Editing a nanobody against a 4'-phosphopantetheinyl transferase domain-containing protein

The target is a 4'-phosphopantetheinyl transferase domain-containing protein from Cyanobacteriota: MDAVWSWWSIPSTQRRVLVAHITQPPTRADQRALSDSLTCRMFADAGQMVTADDIGRTIYGKPQLRNSPLHHSISNTGSLSIGVVGPDPIGIDVEVLDRPLRLASELLKRRMFASAAEATDCLEHWTLIQAWTAKEAVLKAAGLGLGGGLANVTIAPDGAAAWLHGSRYSLYLWTQEGFSVAVAEGIRG

The starting nanobody, numbered sequentially along its chain, is: QVQLQESGGGLVMTGGSLRLSCAVSGRTSNIAITAWFRQAPGKEREFVSGMNWLTGKTYSADSVKDRFTISRDKTKNTVYLQMNSLKPEDTAVYYCAATQLVYSLKGLKSGYLQYWGQGTQVTVSS

Predicted starting complex, target first:
Amino acid sequence: MDAVWSWWSIPSTQRRVLVAHITQPPTRADQRALSDSLTCRMFADAGQMVTADDIGRTIYGKPQLRNSPLHHSISNTGSLSIGVVGPDPIGIDVEVLDRPLRLASELLKRRMFASAAEATDCLEHWTLIQAWTAKEAVLKAAGLGLGGGLANVTIAPDGAAAWLHGSRYSLYLWTQEGFSVAVAEGIRG
Amino acid sequence: QVQLQESGGGLVMTGGSLRLSCAVSGRTSNIAITAWFRQAPGKEREFVSGMNWLTGKTYSADSVKDRFTISRDKTKNTVYLQMNSLKPEDTAVYYCAATQLVYSLKGLKSGYLQYWGQGTQVTVSS
Repeated sequence: MDAVWSWWSIPSTQRRVLVAHITQPPTRADQRALSDSLTCRMFADAGQMVTADDIGRTIYGKPQLRNSPLHHSISNTGSLSIGVVGPDPIGIDVEVLDRPLRLASELLKRRMFASAAEATDCLEHWTLIQAWTAKEAVLKAAGLGLGGGLANVTIAPDGAAAWLHGSRYSLYLWTQEGFSVAVAEGIRG
Repeated sequence: QVQLQESGGGLVMTGGSLRLSCAVSGRTSNIAITAWFRQAPGKEREFVSGMNWLTGKTYSADSVKDRFTISRDKTKNTVYLQMNSLKPEDTAVYYCAATQLVYSLKGLKSGYLQYWGQGTQVTVSS
């Protein structure tokens, strides 16, 4: 499986995310290898040498890096894998911007928003996919990706921050190459 | 890299109309928001009107919302500000600005914009 590697700047910052473009959706095995390669490459860019042995894995394939002060997050969608590293709890999510979700749109809104009022207010400013991308990045930054509940995340009125269970996250939400991309980062302790 | 170039400024009488243009070039596929800001002498740069390129939605400051309209010609990559019923207090340098980041247009701050034009002077005389 061939991947084309590139770096995307996080807009308005000096930081960047690592991107792997692939020509077709990977198998599960290829995806794990790609995630490990993303991890090694982006940590090397941050000044820490990481090998596959440094990446702890559950039997379900979730990577965890031992003995590093840095946090990381990886997201995959179709033909693209993306990763970010930072000094604080961090999450990244990427989605195809024009993904057709119309059949599930009403059900998705109920899962994403605590109320119809929140949904109306949020969707005045962002598309459904963009709001999804932002909320997922926040859940990942909090370490709650599997059970955090998108409705528990509130995007600040200006879109520069989000809240989850009383904690504030900086939010960078943008589009690039037909993808919706979000990075969320917790406040340094 | 995105470049912005404003044009269309000038001197106009109170009650008159003017259309500003902003030519947007470079990596325009990454732009999420364009907006017009203005700065009168001795004042801070203030938001005038903005457009979300992905949703097509627009928002204008209360002081201009019934008089100014932002629009875009996708084929020319040009953003416009149609200014009607101009008043002396509209006198300012008008700036076109853009960002890749998807902020809410309501409450948009100048510090959120990545790219700026050089500005075009609008002077409204009595």

Every structure and binding outcome here is computed, and none has been measured.

The binder's Leu101, in CDR3, rests against target Pro11, Tyr172 and Trp174. How does affinity change with Leu101→Val?

Prediction: Computed affinity falls sharply, so the starting design remains the reference, the best so far. The mutant has no reliable bound structure. Valine branches right beside the backbone, a shape that may not suit this position.

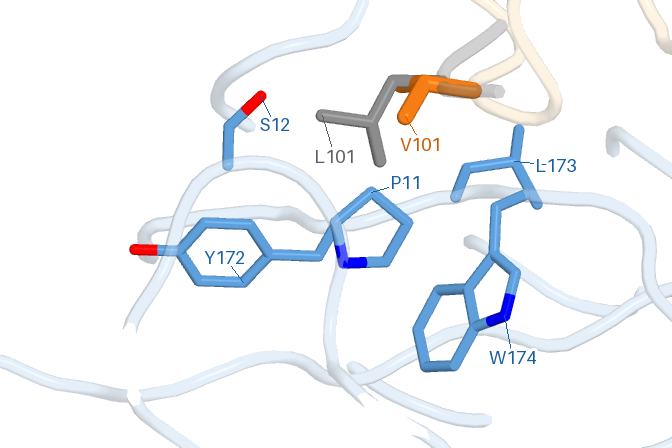
Leu101→Val, with the old side chain gray, the new one orange and target residues including Pro11, Tyr172 and Trp174 blue. The close-ups each come from a single predicted structure, whose polar contacts are dashed; only those that persist from model to model count as bonds in the text.

Binder Tyr103 lies against Gly159 and Ala160 in a target loop. Does Tyr103→Arg do anything to binding?

Prediction: Yes, it strengthens modelled binding, and this mutant becomes the reference. Arginine keeps both contacts and hydrogen-bonds to the Gly159 backbone. Binder Asn30 gains hydrogen bonds to target Thr175 and Glu177, while binder Leu101 and Val102 lose some contacts. Removing the rigid ring may let the interface settle differently.

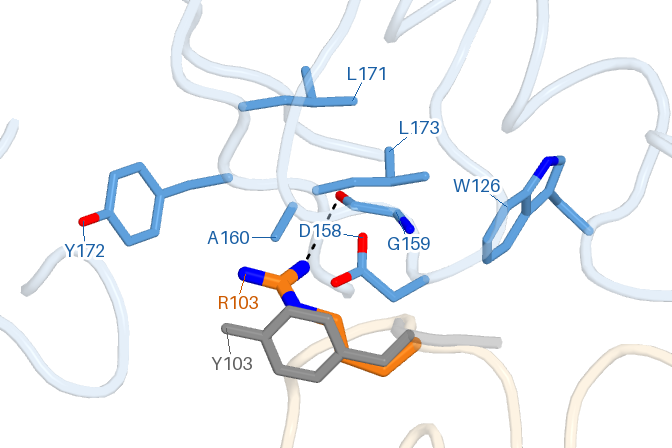
Tyr103→Arg beside target Asp158, Gly159 and Ala160.

Binder Val102 nestles among target Trp126, Gln130, Leu173 and Trp174, pairing backbones with Leu173, while binder Arg103 meets target Gly159 and Ala160. Is Val102→Arg + Arg103→Lys an upgrade over the reference?

Prediction: No, it is a large predicted downgrade, with no dependable model of the complex. A long, charged side chain in valine's mostly hydrophobic niche is a plausible cause, though the edits are not separated.

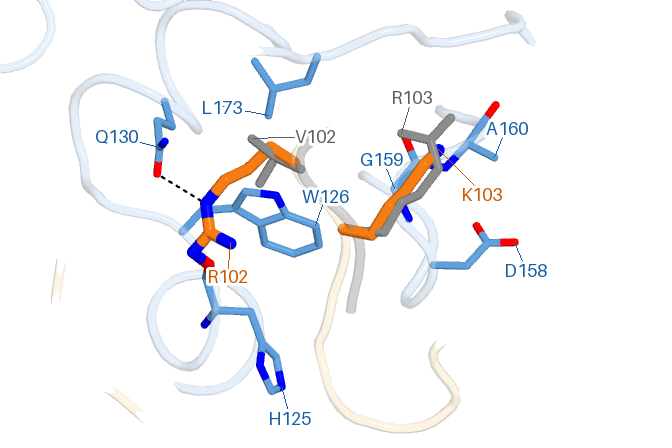
Val102→Arg + Arg103→Lys near target Trp126, Gly159 and Leu173.

Binder Leu101 now leans on target Pro11, and binder Arg103 bonds to target Gly159. What happens to affinity with Leu101→Phe + Arg103→Tyr?

Prediction: Expected affinity drops steeply, and the mutant cannot be placed with confidence. Restoring tyrosine undoes the earlier gain, and phenylalanine may add crowding, but this pair cannot apportion the loss.

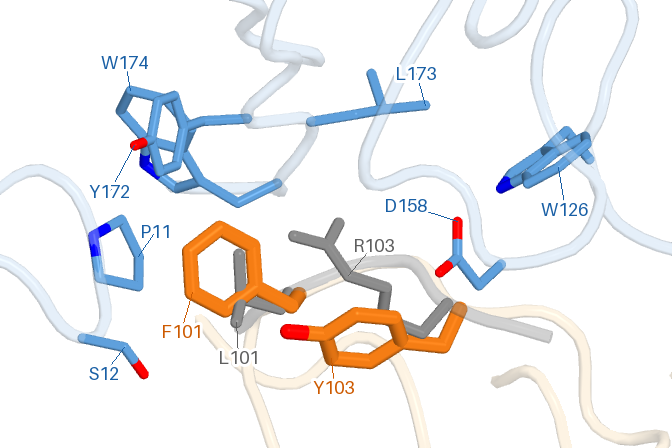
Leu101→Phe + Arg103→Tyr near target Pro11, Asp158 and Tyr172.

Binder Ser29, in CDR1, has no stable contact with the target. Does Ser29→Asp affect binding at all?

Prediction: Not really, it is modelled as neutral, and serine stays. Aspartate touches target Glu177, while binder Leu54 loses contact with target Gln130. This position is probably too peripheral to matter much.

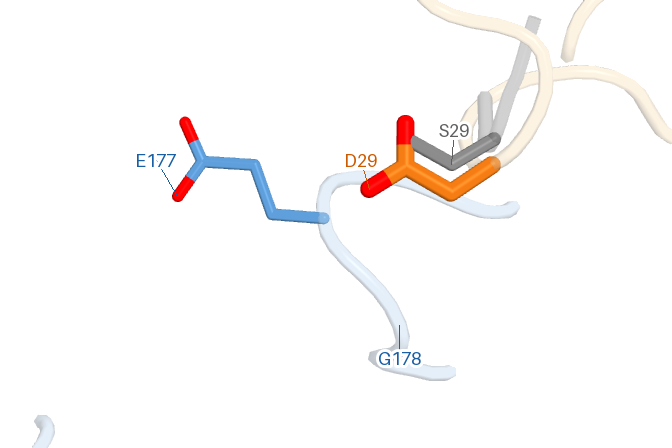
Ser29→Asp beside target Glu177 and Gly178.

Binder Leu101 has target Pro11 as its packing partner. Is Leu101→Phe alone an upgrade?

Prediction: No, predicted binding is far worse. The ring reaches target Pro11 and Ser12, and binder Arg103 shifts toward target Asp158, losing its packing against Gly159. The extra bulk may push CDR3 out of position.

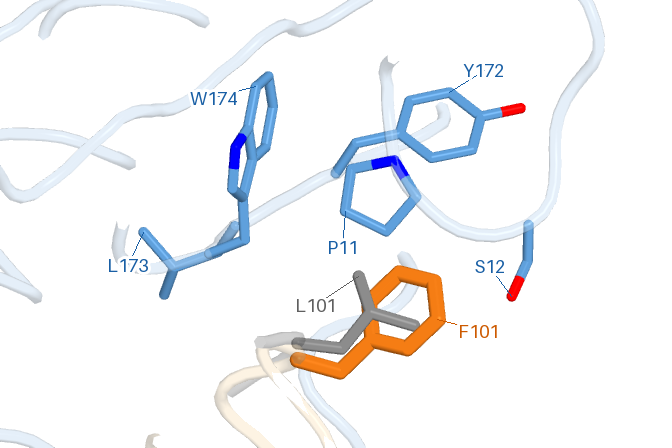
Leu101→Phe beside target Pro11, Ser12 and Trp174.

Binder Ile31 grazes target Thr175, and binder Arg103 lies along target Gly159 and Ala160. How does affinity respond to Ile31→Val + Arg103→Gly?

Prediction: Computed affinity holds steady, and the reference is unchanged. Both new residues only brush the target, but binder Val102 and Ser104 gain backbone hydrogen bonds to target Trp126 and Pro157, respectively. These may compensate, and the arginine side chain appears dispensable here.

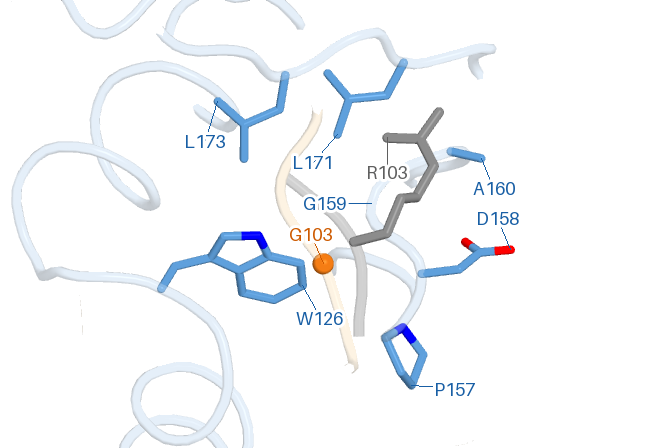
Arg103→Gly near target Trp126, Pro157, Asp158 and Gly159.

Binder Ser104 hydrogen-bonds to target His125 and pairs backbones with target Asp158. Does Ser104→Tyr make a difference to binding?

Prediction: Yes, it weakens predicted binding. Tyrosine spreads onto target Trp126 and the Pro157 to Gly159 loop, but the His125 hydrogen bond disappears, as does binder Arg103's hold on Gly159. The ring probably disturbs more than it adds.

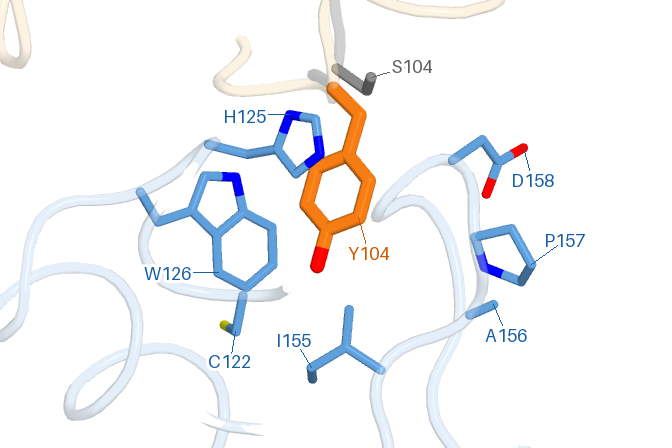
Ser104→Tyr among target His125, Trp126, Pro157 and Asp158.

Back where the binder's leucine meets target Pro11, does Leu101→Tyr improve on the reference?

Prediction: No, it is a large downgrade in modelled binding. Tyrosine still touches Pro11, but binder Gln100 no longer does, and binder Arg103 lets go of target Gly159. As with phenylalanine, a ring here seems to displace its neighbours.

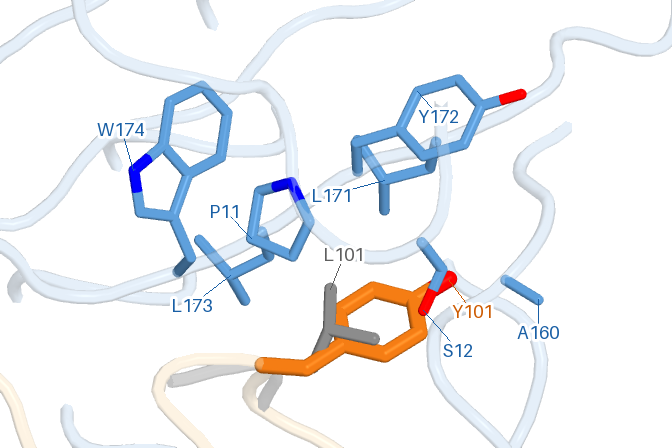
Leu101→Tyr near target Pro11, Tyr172 and Trp174.

Binder Asn30 hydrogen-bonds with target Thr175 and Glu177 and touches Gln176 between them, while binder Arg103 holds target Gly159. Where does affinity go with Asn30→Arg + Arg103→Gly?

Prediction: Expected affinity falls a long way, and no trustworthy bound arrangement emerges. Glycine at binder position 103 is tolerated in the earlier pair, so suspicion falls on Arg30, without proof.

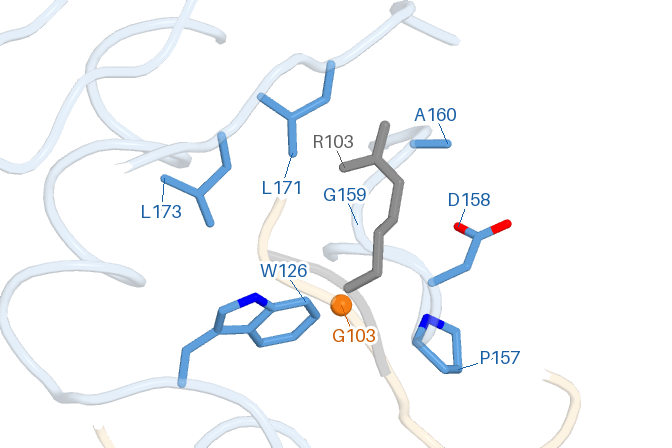
Arg103→Gly near target Asp158, Gly159 and Ala160.

Binder Ser104 links target His125 and Asp158 through hydrogen bonds. Does Ser104→Asp do anything to binding?

Prediction: Yes, computed binding weakens. Aspartate keeps the His125 bond but loses the backbone pairing with Asp158, perhaps because the two negative charges repel.

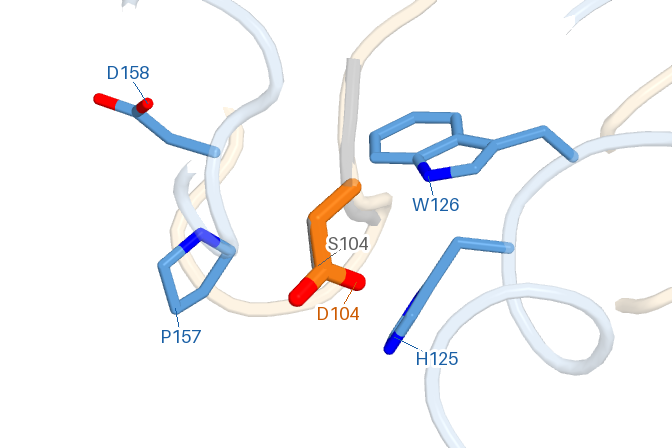
Ser104→Asp beside target His125 and Asp158.

Binder Asn30 engages target Thr175 through Glu177, and binder Leu54, in CDR2, touches target Leu97, Gln130 and Thr175. Is Asn30→Arg + Leu54→Ile an upgrade?

Prediction: No, it is a severe predicted downgrade. Arginine retains only target Gln176, and isoleucine only target Gln130. Despite new contacts elsewhere, binder Gln100 loses its hold on target Trp174 and Thr175. Disrupted hydrogen bonding around Thr175 is a likely cause, though either edit could contribute.

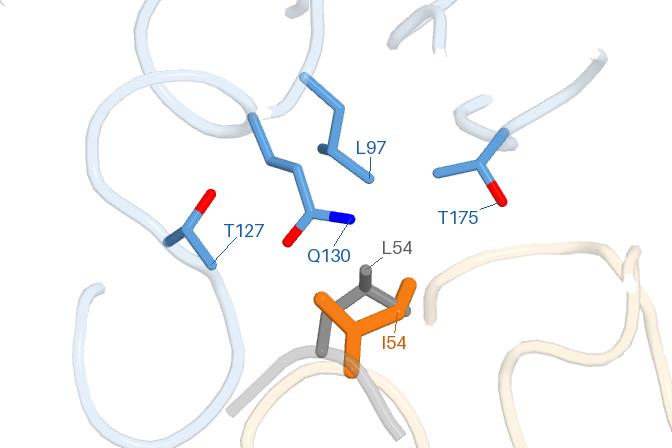
Leu54→Ile among target Leu97, Gln130 and Thr175.

Binder Ser104 sits against target His125, with its backbone bonded to target Asp158. How does affinity change with Ser104→His?

Prediction: Modelled affinity falls sharply. Histidine gains a bond to the backbone of target Pro157 but loses the one to His125, and binder Arg103 switches its hydrogen bond from target Gly159 to Leu171. The resemblance to tyrosine suggests too little room for an aromatic ring.

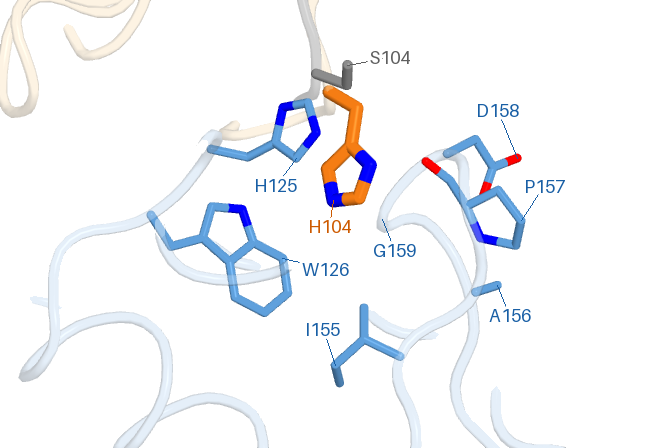
Ser104→His among target His125, Pro157, Asp158 and Gly159.

Binder Leu54 contacts the target's hydrophobic Leu97 and its polar Gln130 and Thr175. Does Leu54→Asn alter binding at all?

Prediction: Yes, it strengthens predicted binding, and this mutant becomes the reference. Asparagine gives up Leu97 and Thr175 but stays against Gln130 and hydrogen-bonds to it. An amide partner probably suits that glutamine better than a hydrocarbon does.

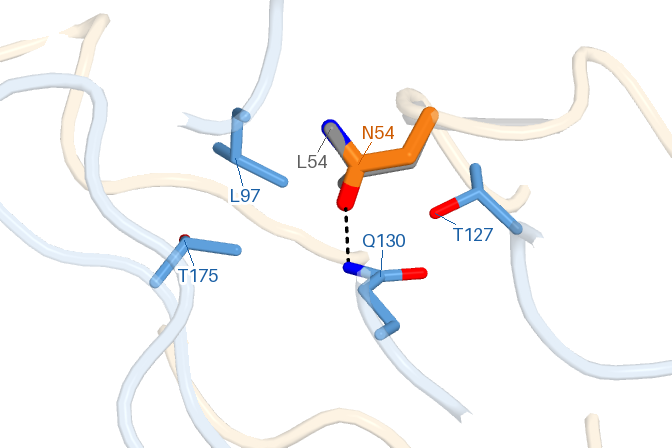
Leu54→Asn among target Leu97, Gln130 and Thr175.

In this reference, binder Ser29 just skims target Thr175, Glu177 and Gly178. Is Ser29→Leu an upgrade?

Prediction: No, it is a sideways move in computed binding and is not kept. Leucine makes the same glancing contacts, as might be expected at the rim of an interface.

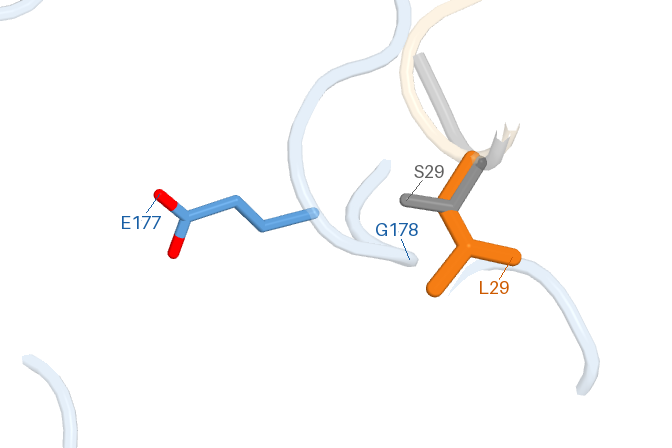
Ser29→Leu beside target Glu177 and Gly178.

Binder Val102 sits among target Trp126, Gln130, Leu173 and Trp174. What does Val102→Phe do to affinity?

Prediction: Expected affinity falls. Phenylalanine keeps the backbone pairing with Leu173 but trades target Gln130 for Thr175. Binder Asn30 loses its bond to Thr175, and binder Asn54 its packing against Gln130, suggesting that the ring is too large for the niche.

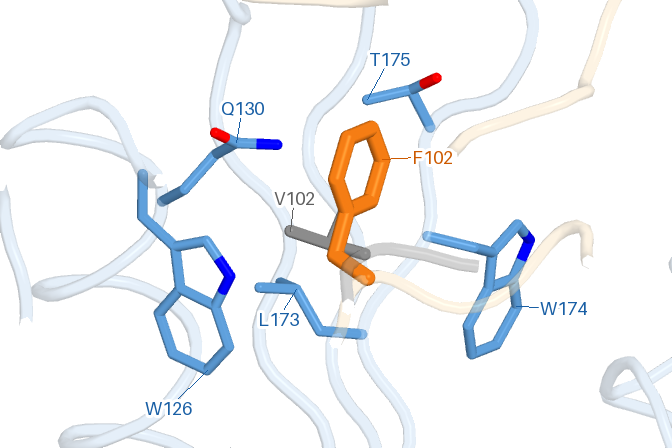
Val102→Phe among target Trp126, Leu173, Trp174 and Thr175.

Binder Thr55 rests on target Trp126 and Thr127, while binder Ser104 bonds to target His125 and touches Asp158. Does Thr55→Val + Ser104→Pro do anything to binding?

Prediction: Yes, modelled binding strengthens, and both edits enter the reference. Valine adds contact with target His125. Proline gives up serine's hydrogen bond but fits against target His125, Trp126 and Asp158, and binder Val102 gains a backbone bond to Trp126. Better hydrophobic packing and a stiffer CDR3 may both help, so neither edit can take sole credit.

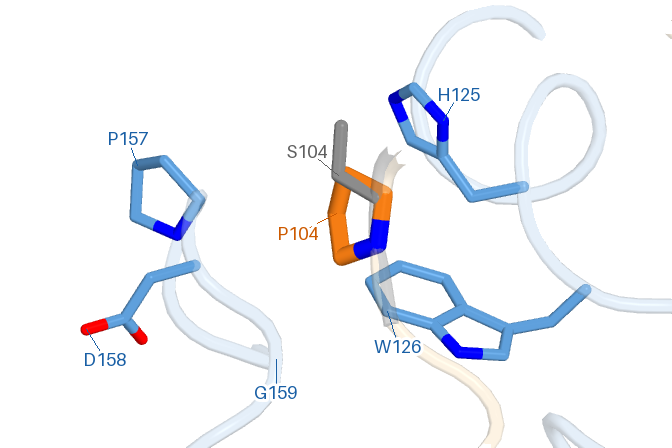
Ser104→Pro among target His125, Trp126 and Asp158.

Binder Leu101 still leans on target Pro11. Is Leu101→Ala an upgrade over the reference?

Prediction: No, predicted binding is about the same, and leucine stays. Alanine hardly reaches the target, and binder Gln100 and Arg103 lose some packing. The contacts do not explain why this costs so little.

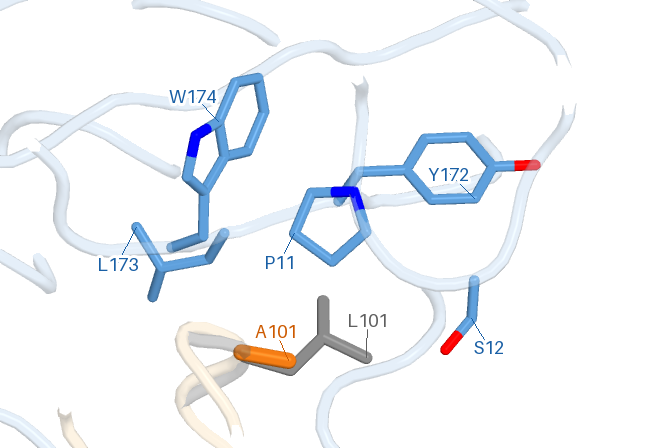
Leu101→Ala near target Pro11, Leu173 and Trp174.

The best design carries Leu54→Asn + Thr55→Val + Tyr103→Arg + Ser104→Pro. Its interface is confidently modelled, and it is predicted to bind far better than the starting nanobody.

Its sequence is: QVQLQESGGGLVMTGGSLRLSCAVSGRTSNIAITAWFRQAPGKEREFVSGMNWNVGKTYSADSVKDRFTISRDKTKNTVYLQMNSLKPEDTAVYYCAATQLVRPLKGLKSGYLQYWGQGTQVTVSS

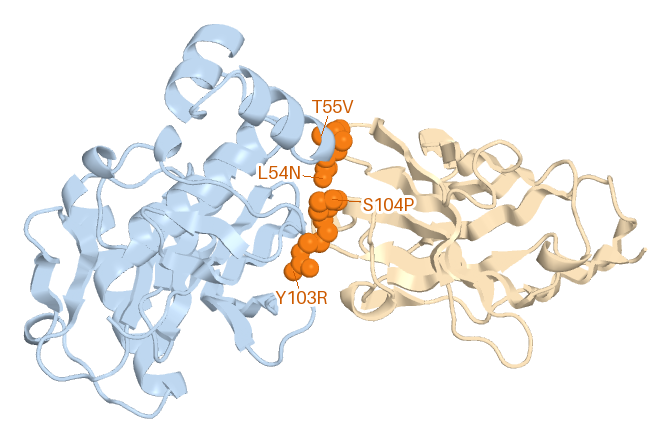
The final complex, with the target pale blue, the binder pale orange and the side chains changed from the start as orange spheres.

The predictions favor a binder that hydrogen-bonds to the target backbone from Leu173 to Glu177, using binder Asn30, Gln100 and Val102, with that compact valine tucked against target Trp126 and Trp174. In the binder's CDR2, they favor an amide at position 54 facing target Gln130, while binder Asn52 bonds to the backbone of target His125 and binder Lys57 forms a salt bridge with target Glu124. Small nonpolar residues at binder positions 55 and 104, valine and proline tested together, suit the patch around target His125 and Trp126.

Elsewhere on the binder, arginine is preferred to tyrosine at 103, although glycine is tolerated in one pairing. Position 101 accepts leucine or, in the final design, alanine, and position 29 is indifferent to the edits tried. The predictions disfavor aromatic rings at 101, 102 and 104, valine at 101 and aspartate at 104. Arginine at 30 or 102 also looks risky, though that evidence comes only from paired edits.